# Tracing a nanobody's interface with a biotin-requiring enzyme

The target was a biotin-requiring enzyme from Arthrobacter, or possibly one domain of it.

Target sequence: MEILFPMMSGDPAEPGVLLEWRAPDGSAVAAYQVIAEVTVNKFDAEINTPVAGTLAWVVAEGDEVAQGAVIATIE

Starting nanobody, numbered sequentially along the chain: EVQLLESGGGEVQPGGSLRLSCAASGFPVSIALMSWYRQAPGKQREWVSVINSRGSTNYAESVKGRFTISRDNAKNTLYLQMSSLRAEDTAVYYCTSDGGGAGAGVGEDIYWGQGTLVTVKP

Folding the sequences together gives this model.
Amino acid sequence: MEILFPMMSGDPAEPGVLLEWRAPDGSAVAAYQVIAEVTVNKFDAEINTPVAGTLAWVVAEGDEVAQGAVIATIE
Amino acid sequence: EVQLLESGGGEVQPGGSLRLSCAASGFPVSIALMSWYRQAPGKQREWVSVINSRGSTNYAESVKGRFTISRDNAKNTLYLQMSSLRAEDTAVYYCTSDGGGAGAGVGEDIYWGQGTLVTVKP
């Protein structure tokens, strides 16, 4: 299952940033667990996984990430 | 199973108000990123507003100051209070969610309601 950077503004071309991972790469995560914090133009959001599984990071903390891009997978 | 069901649409005069509701099931709205979109006939779908798990909100410039997104975690329901409505606000309004972490923006993991029509008479 792919986890995407959410749409948080009216301009999909506006870049976002992955502020912080809240769960380690390769770790087991529970359903609805907070796994990351992201931002677009000073609007922050927590990212939760909808399912339990093994988290794999696709991007690093501090990376500029397009809204809608893959940021993680849950296996 | 995730479901989103919008209600509250209807006809209104310019300058009028409506409150849209979105009943969610299958996930708690309290942890989700919840959004409203709208689509006018013949136009592309337009992002309207978003609320995060902490209750912070953001709005499209075209609705800022006129629309208020909110939620009731106990009823698992998202709201859009619309005021000072204009003819250009006529659209089908959609409630959307990441379902608690999955699939915003691209692919099939974004959840959408069936929409509720708002008509602002000219």

All structures and binding outcomes here were predicted computationally, and none was measured in an assay.

## CDR3 away from the target

Under the first substitution, I110G, interaction with the target was predicted to be about the same. Neither Ile110 in the binder's CDR3 nor the glycine replacing it made steady contact with the target, which probably explains why a large hydrophobic side chain could be spared. The starting nanobody remained the best design so far.

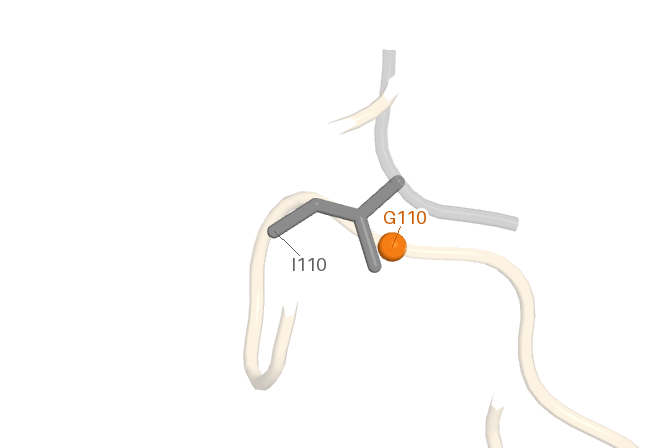
Close-up of I110G, with the old side chain gray and the new one orange; target residues, blue when shown, were too distant to draw. These views use one predicted model apiece and draw its polar contacts as dashes; the text follows the consensus of the predictions, so the two can differ.

## CDR2 around target Phe43, and the edge of CDR1

Introduced into this binder, S56V/A104D was a predicted setback for binding. Ser56 in CDR2 had rested against target Phe43, while Ala104 in CDR3 had no steady partner. The mutant could not be placed reliably on the target. A branched valine may have fitted poorly beside the ring, but the new negative charge in CDR3 could also have been responsible.

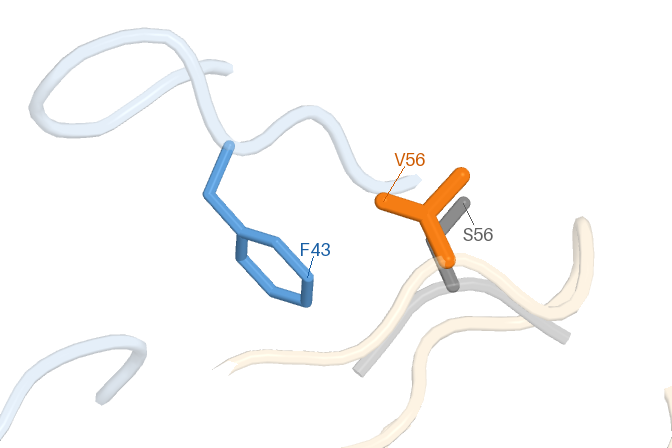
The S56V substitution beside target Phe43.

According to the structural model, P28F/N58F decreased binding to the target. Pro28 in CDR1 had lain against target Tyr32, and Asn58 in CDR2 had touched target Phe43 while hydrogen bonding to the backbone of target Met8. A phenylalanine side chain can supply neither that bond nor proline's restraint on a loop. With both changed and the mutant's placement uncertain, either loss could have mattered.

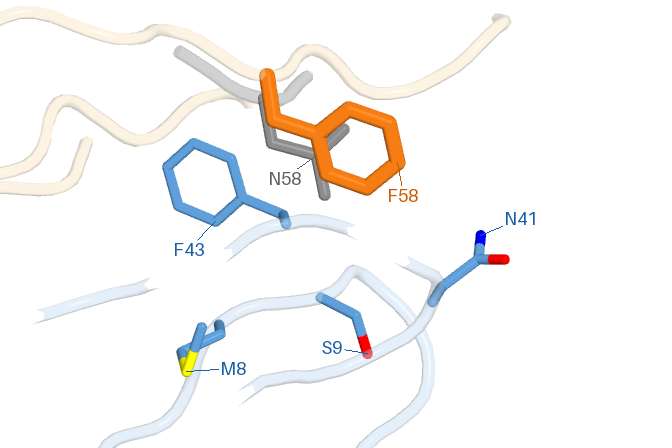
The N58F substitution with target Met8, Ser9, Asn41 and Phe43.

Scoring G26V/N52K suggested far poorer predicted binding. The backbone of Gly26 in CDR1 had formed a hydrogen bond with target Tyr32. Asn52 in CDR2 had nestled against target Phe43 and Ala45 and hydrogen bonded to the backbone of target Asp44. No dependable complex emerged. A long, charged lysine may have been unsuited to the short amide's place, although valine could also have strained CDR1.

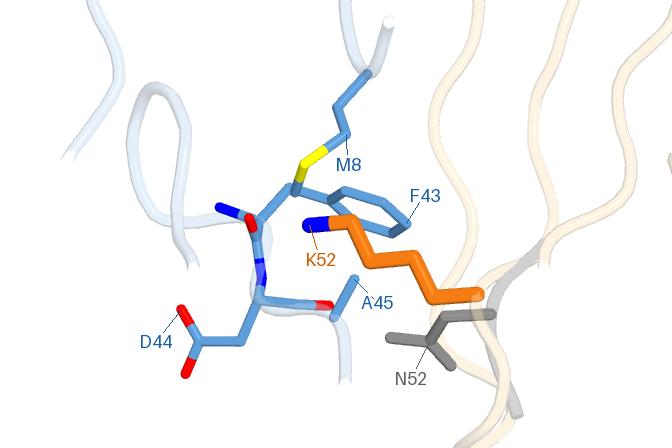
N52K near target Met8, Phe43, Asp44 and Ala45, with the mutant laid onto the earlier design's pose.

With N52Y alone, interaction with the target was predicted to be disfavoured. This mutant also lacked a reliable pose, but it isolated binder position 52. An aromatic ring might seem a natural partner for target Phe43, yet the result suggested that asparagine's compact size and its bond to the target backbone were worth more.

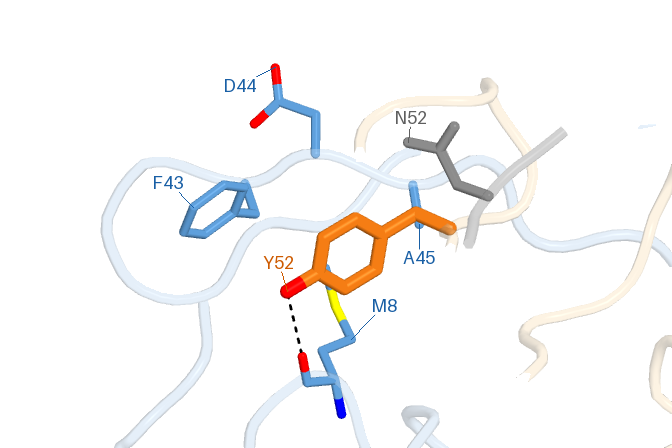
The N52Y substitution with target Met8, Phe43, Asp44 and Ala45.

Introduced together, N52W/N58F was a large setback for predicted binding. Both CDR2 asparagines had combined contact with target Phe43 and a hydrogen bond to the target's main chain. Their bulky replacements left no trustworthy pose to inspect. Such bonds need precise distances and angles, and extra hydrophobic surface was probably a poor exchange for them.

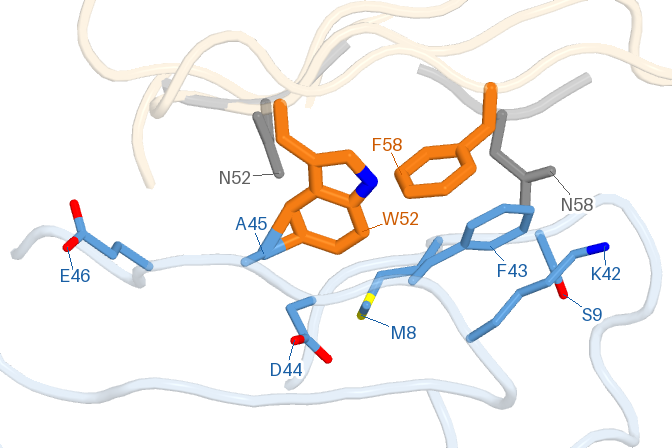
N52W/N58F with target Met8, Ser9 and the stretch from Lys42 to Glu46.

In the model, T57I decreased binding to the target. Thr57 in CDR2 had only grazed target Phe43, and the isoleucine mutant could not be positioned with confidence. The substitution removed a hydroxyl and added hydrophobic bulk, but the contacts did not explain the loss.

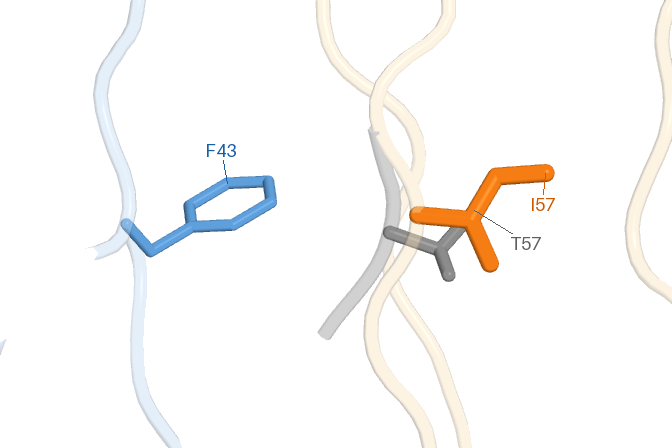
The T57I substitution beside target Phe43.

Evaluating R54L pointed to poorer predicted binding. Arg54 in CDR2 had formed salt bridges with target Glu37 and Glu46, also leaning on the latter, though it sat near the like charge of target Arg22. Leucine removed attraction and repulsion alike, and no convincing pose remained, so the attraction probably counted for more in this design. None of these substitutions was carried forward.

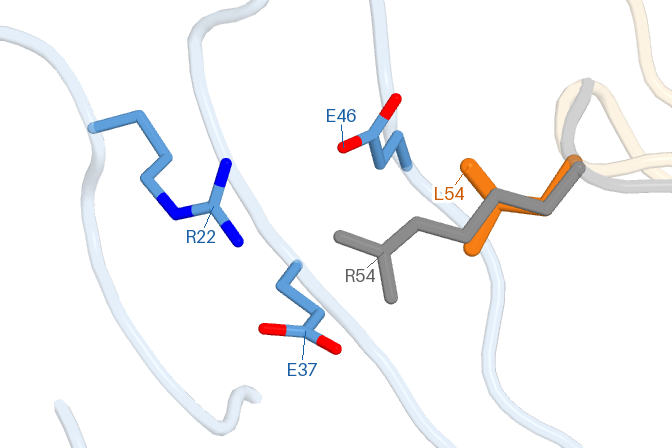
The R54L substitution among target Arg22, Glu37 and Glu46.

## CDR1 beside target Tyr32 and Asn48

Under the F27Y substitution, interaction with the target was predicted to be favoured. Phe27 in CDR1 had only brushed target Tyr32, whereas Tyr27 packed against it, and binder Leu33 gained contact with target Ala45. Tyrosine kept the ring and added a hydroxyl, which may have suited a partly exposed position and helped the loop settle. This mutant became the best design so far.

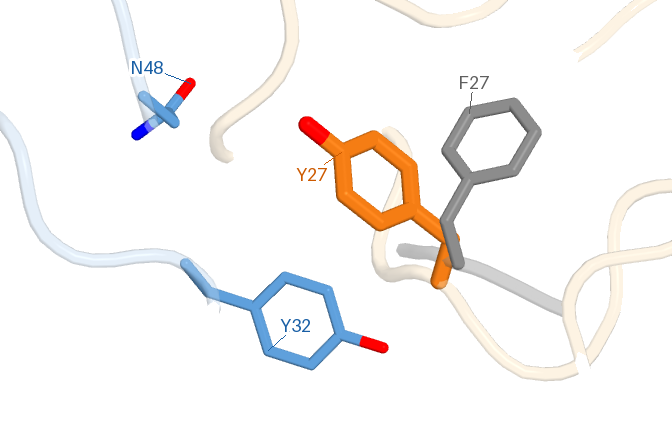
The F27Y substitution with target Tyr32 and Asn48.

Added to that design, A32F/A104G was a predicted improvement for binding. Binder Ala32 in CDR1 had scarcely reached target Asn48, but Phe32 lay against both Asn48 and Tyr32 of the target. Binder Leu33 also picked up target Met8, while position 104 in CDR3 had no steady contact before or after. The ring's greater reach was a plausible explanation, although a contribution from the more flexible glycine could not be excluded. Both substitutions were carried forward.

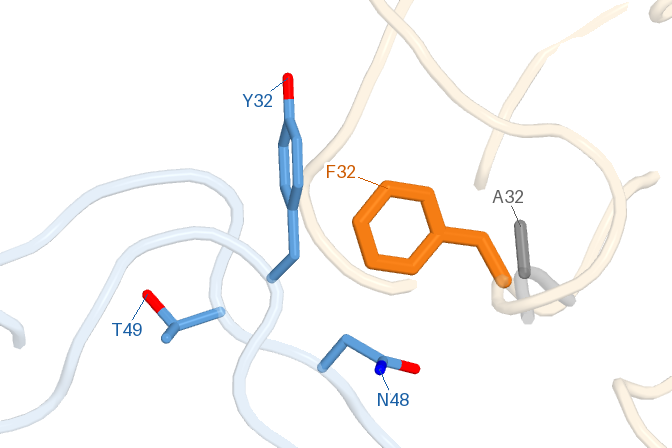
The binder's A32F substitution with target Tyr32, Asn48 and Thr49.

## CDR3 and the surface around target Pro50

According to the structural model, G107W left binding essentially unaffected. Gly107 in CDR3 had lightly touched target Leu4, whereas tryptophan rested on target Pro50. Binder Ser56 and Ala102 gained contacts with target Phe43 and Met7, respectively, but binder Leu33 and Tyr37 lost theirs with target Met8 and Met7. Gains and losses may have cancelled, and the substitution was not kept.

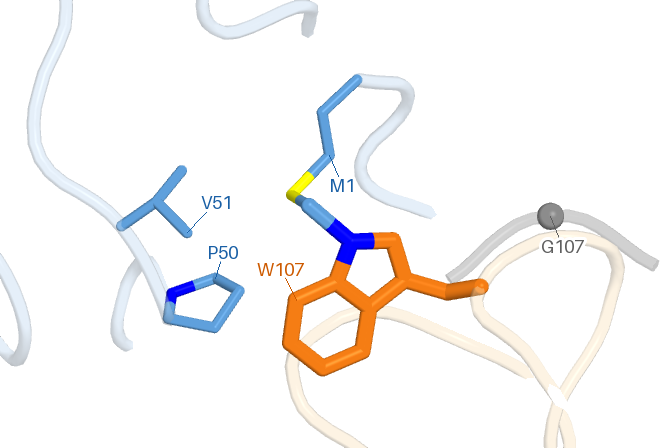
G107W near target Met1, Pro50 and Val51, with the old binder laid onto the new pose.

Scoring D98F suggested better predicted binding. Asp98 in CDR3 had sat against target Pro6. With phenylalanine, the binder shifted, the new ring met target Tyr32, Asn48 and Pro50, and binder Tyr111 also reached that proline.

The shift cost binder Pro28 and Ile31 their packing against target Tyr32, and binder Arg54 its salt bridge with target Glu46. Aromatic rings pack well against tyrosine and proline, and are easier to withdraw from water than a carboxylate, which may have outweighed those losses. The mutant became the best design so far.

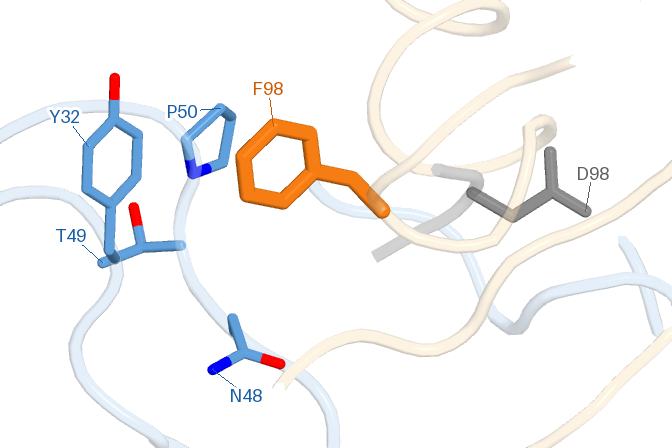
D98F with target Tyr32, Asn48, Thr49 and Pro50, the old binder superimposed on the new pose.

For the S53T/F98D mutant, interaction with the target was predicted to be disfavoured. Ser53 in CDR2 had skimmed target Glu46, and threonine made only faint contact with target Glu46 and Asn48. The restored Asp98 gave up the ring's packing on target Tyr32, Asn48 and Pro50 for marginal contact with target Pro6 and Met7. Given the preceding result, losing the ring was the likelier cause, though S53T was never tested alone. Ser53 and Phe98 stayed.

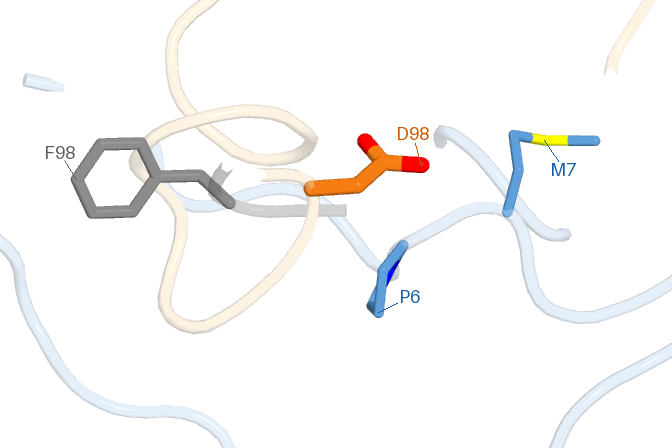
F98D near target Pro6 and Met7, with the old binder laid onto the new pose.

## CDR1 and the rim of the interface

Introduced into the best design so far, G26S/Y59F was a neutral change for predicted binding. By now Gly26 in CDR1 only grazed target Tyr32, and serine found no steady partner. Position 59 in CDR2 just reached target Gly10 with or without its hydroxyl. Both sites seemed too peripheral for these modest changes to matter, and neither was kept.

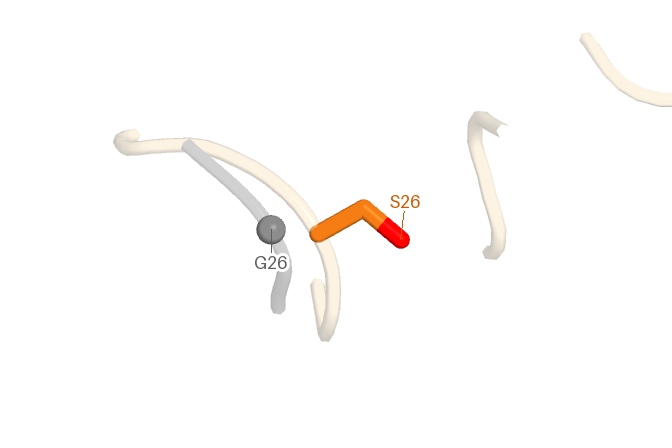
The G26S substitution, with no target residue near enough to draw.

In the model, reverting the binder with F32A left binding about the same. Packing against target Tyr32 and Asn48 shrank to a slight touch on Asn48, but binder Ile31 regained target Tyr32, and binder Arg54 recovered its salt bridge with target Glu46. These contacts may have compensated, and Phe98 already covered the same patch, so the value of one ring probably depended on its neighbours. With no gain from reverting, Phe32 stayed.

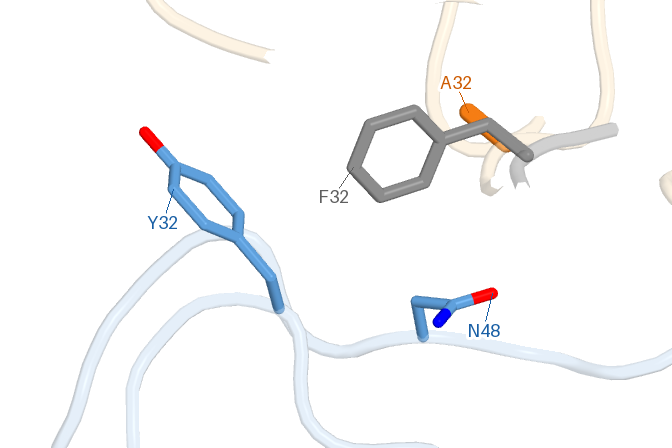
The binder's F32A substitution beside target Tyr32 and Asn48.

Assessing G26A suggested unchanged binding in the model. Alanine, like serine before it, made no lasting contact where the CDR1 glycine had brushed target Tyr32. That faint contact apparently contributed little, and the substitution was not adopted.

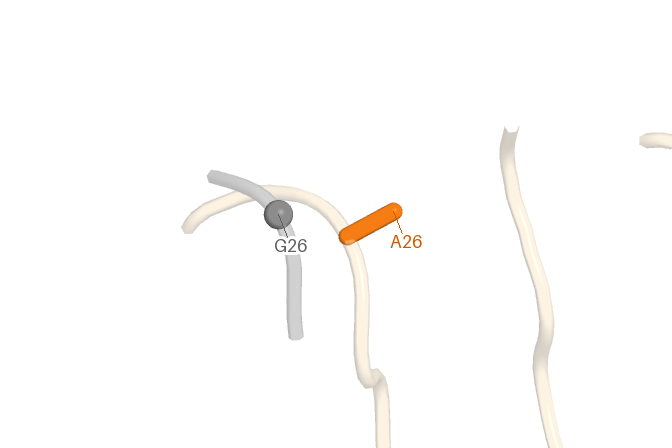
The G26A substitution, with no target residue within drawing distance.

Under the I31K substitution, interaction with the target was expected to be largely unaffected. Isoleucine and lysine at this CDR1 position both made only glancing contact with target Asn48, so the new charge could probably remain in water. Binder Glu108 gained contact with target Met1 without evident benefit, and Ile31 was retained.

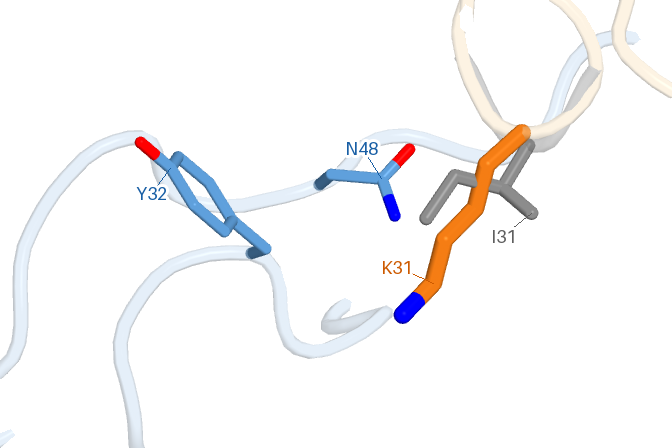
The I31K substitution near target Tyr32 and Asn48.

## The interface as a whole

The best design overall carried F27Y/A32F/D98F/A104G. It was predicted to bind far better than the starting nanobody, with a confidently modelled interface.

Final sequence: EVQLLESGGGEVQPGGSLRLSCAASGYPVSIFLMSWYRQAPGKQREWVSVINSRGSTNYAESVKGRFTISRDNAKNTLYLQMSSLRAEDTAVYYCTSFGGGAGGGVGEDIYWGQGTLVTVKP

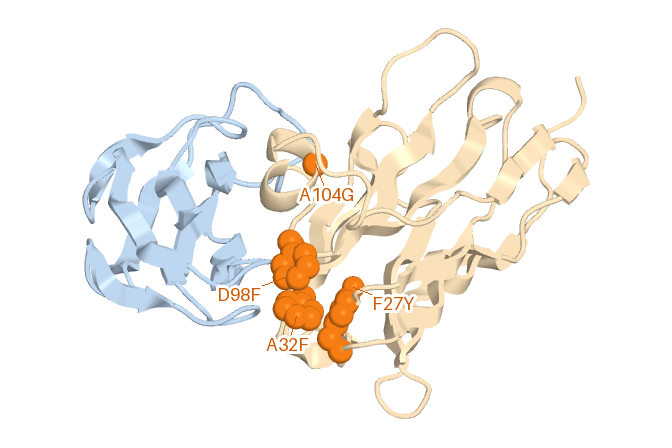
The whole final complex, with the target pale blue, the binder pale orange and side chains that differ from the start as orange spheres.

The predictions favoured aromatic side chains against target Tyr32, Asn48 and Pro50. Binder Phe98 spanned that patch, supported by Tyr111 on target Met1 and Pro50, and by Phe32, which appeared dispensable once Phe98 was present. Tyrosine at binder position 27 helped when introduced, although it was not among the main final contacts.

Around target Phe43, the predictions favoured the original compact residues: binder Asn52 and Asn58 bonding to the target backbone, with Val50 and Ser56 against the ring. Two hydrophobic binder residues, never varied, completed the interface: Leu33 on target Pro6 and Ala45, and framework Trp47 along target Met7 to Gly10.

The predictions argued against bulky replacements for Asn52 and, less certainly, Asn58, which was only changed in pairs. They also disfavoured exchanging binder Arg54 for leucine or Thr57 for isoleucine. In these models, the target was best matched by aromatic packing from CDR1 and CDR3, with the polar residues of CDR2 left intact.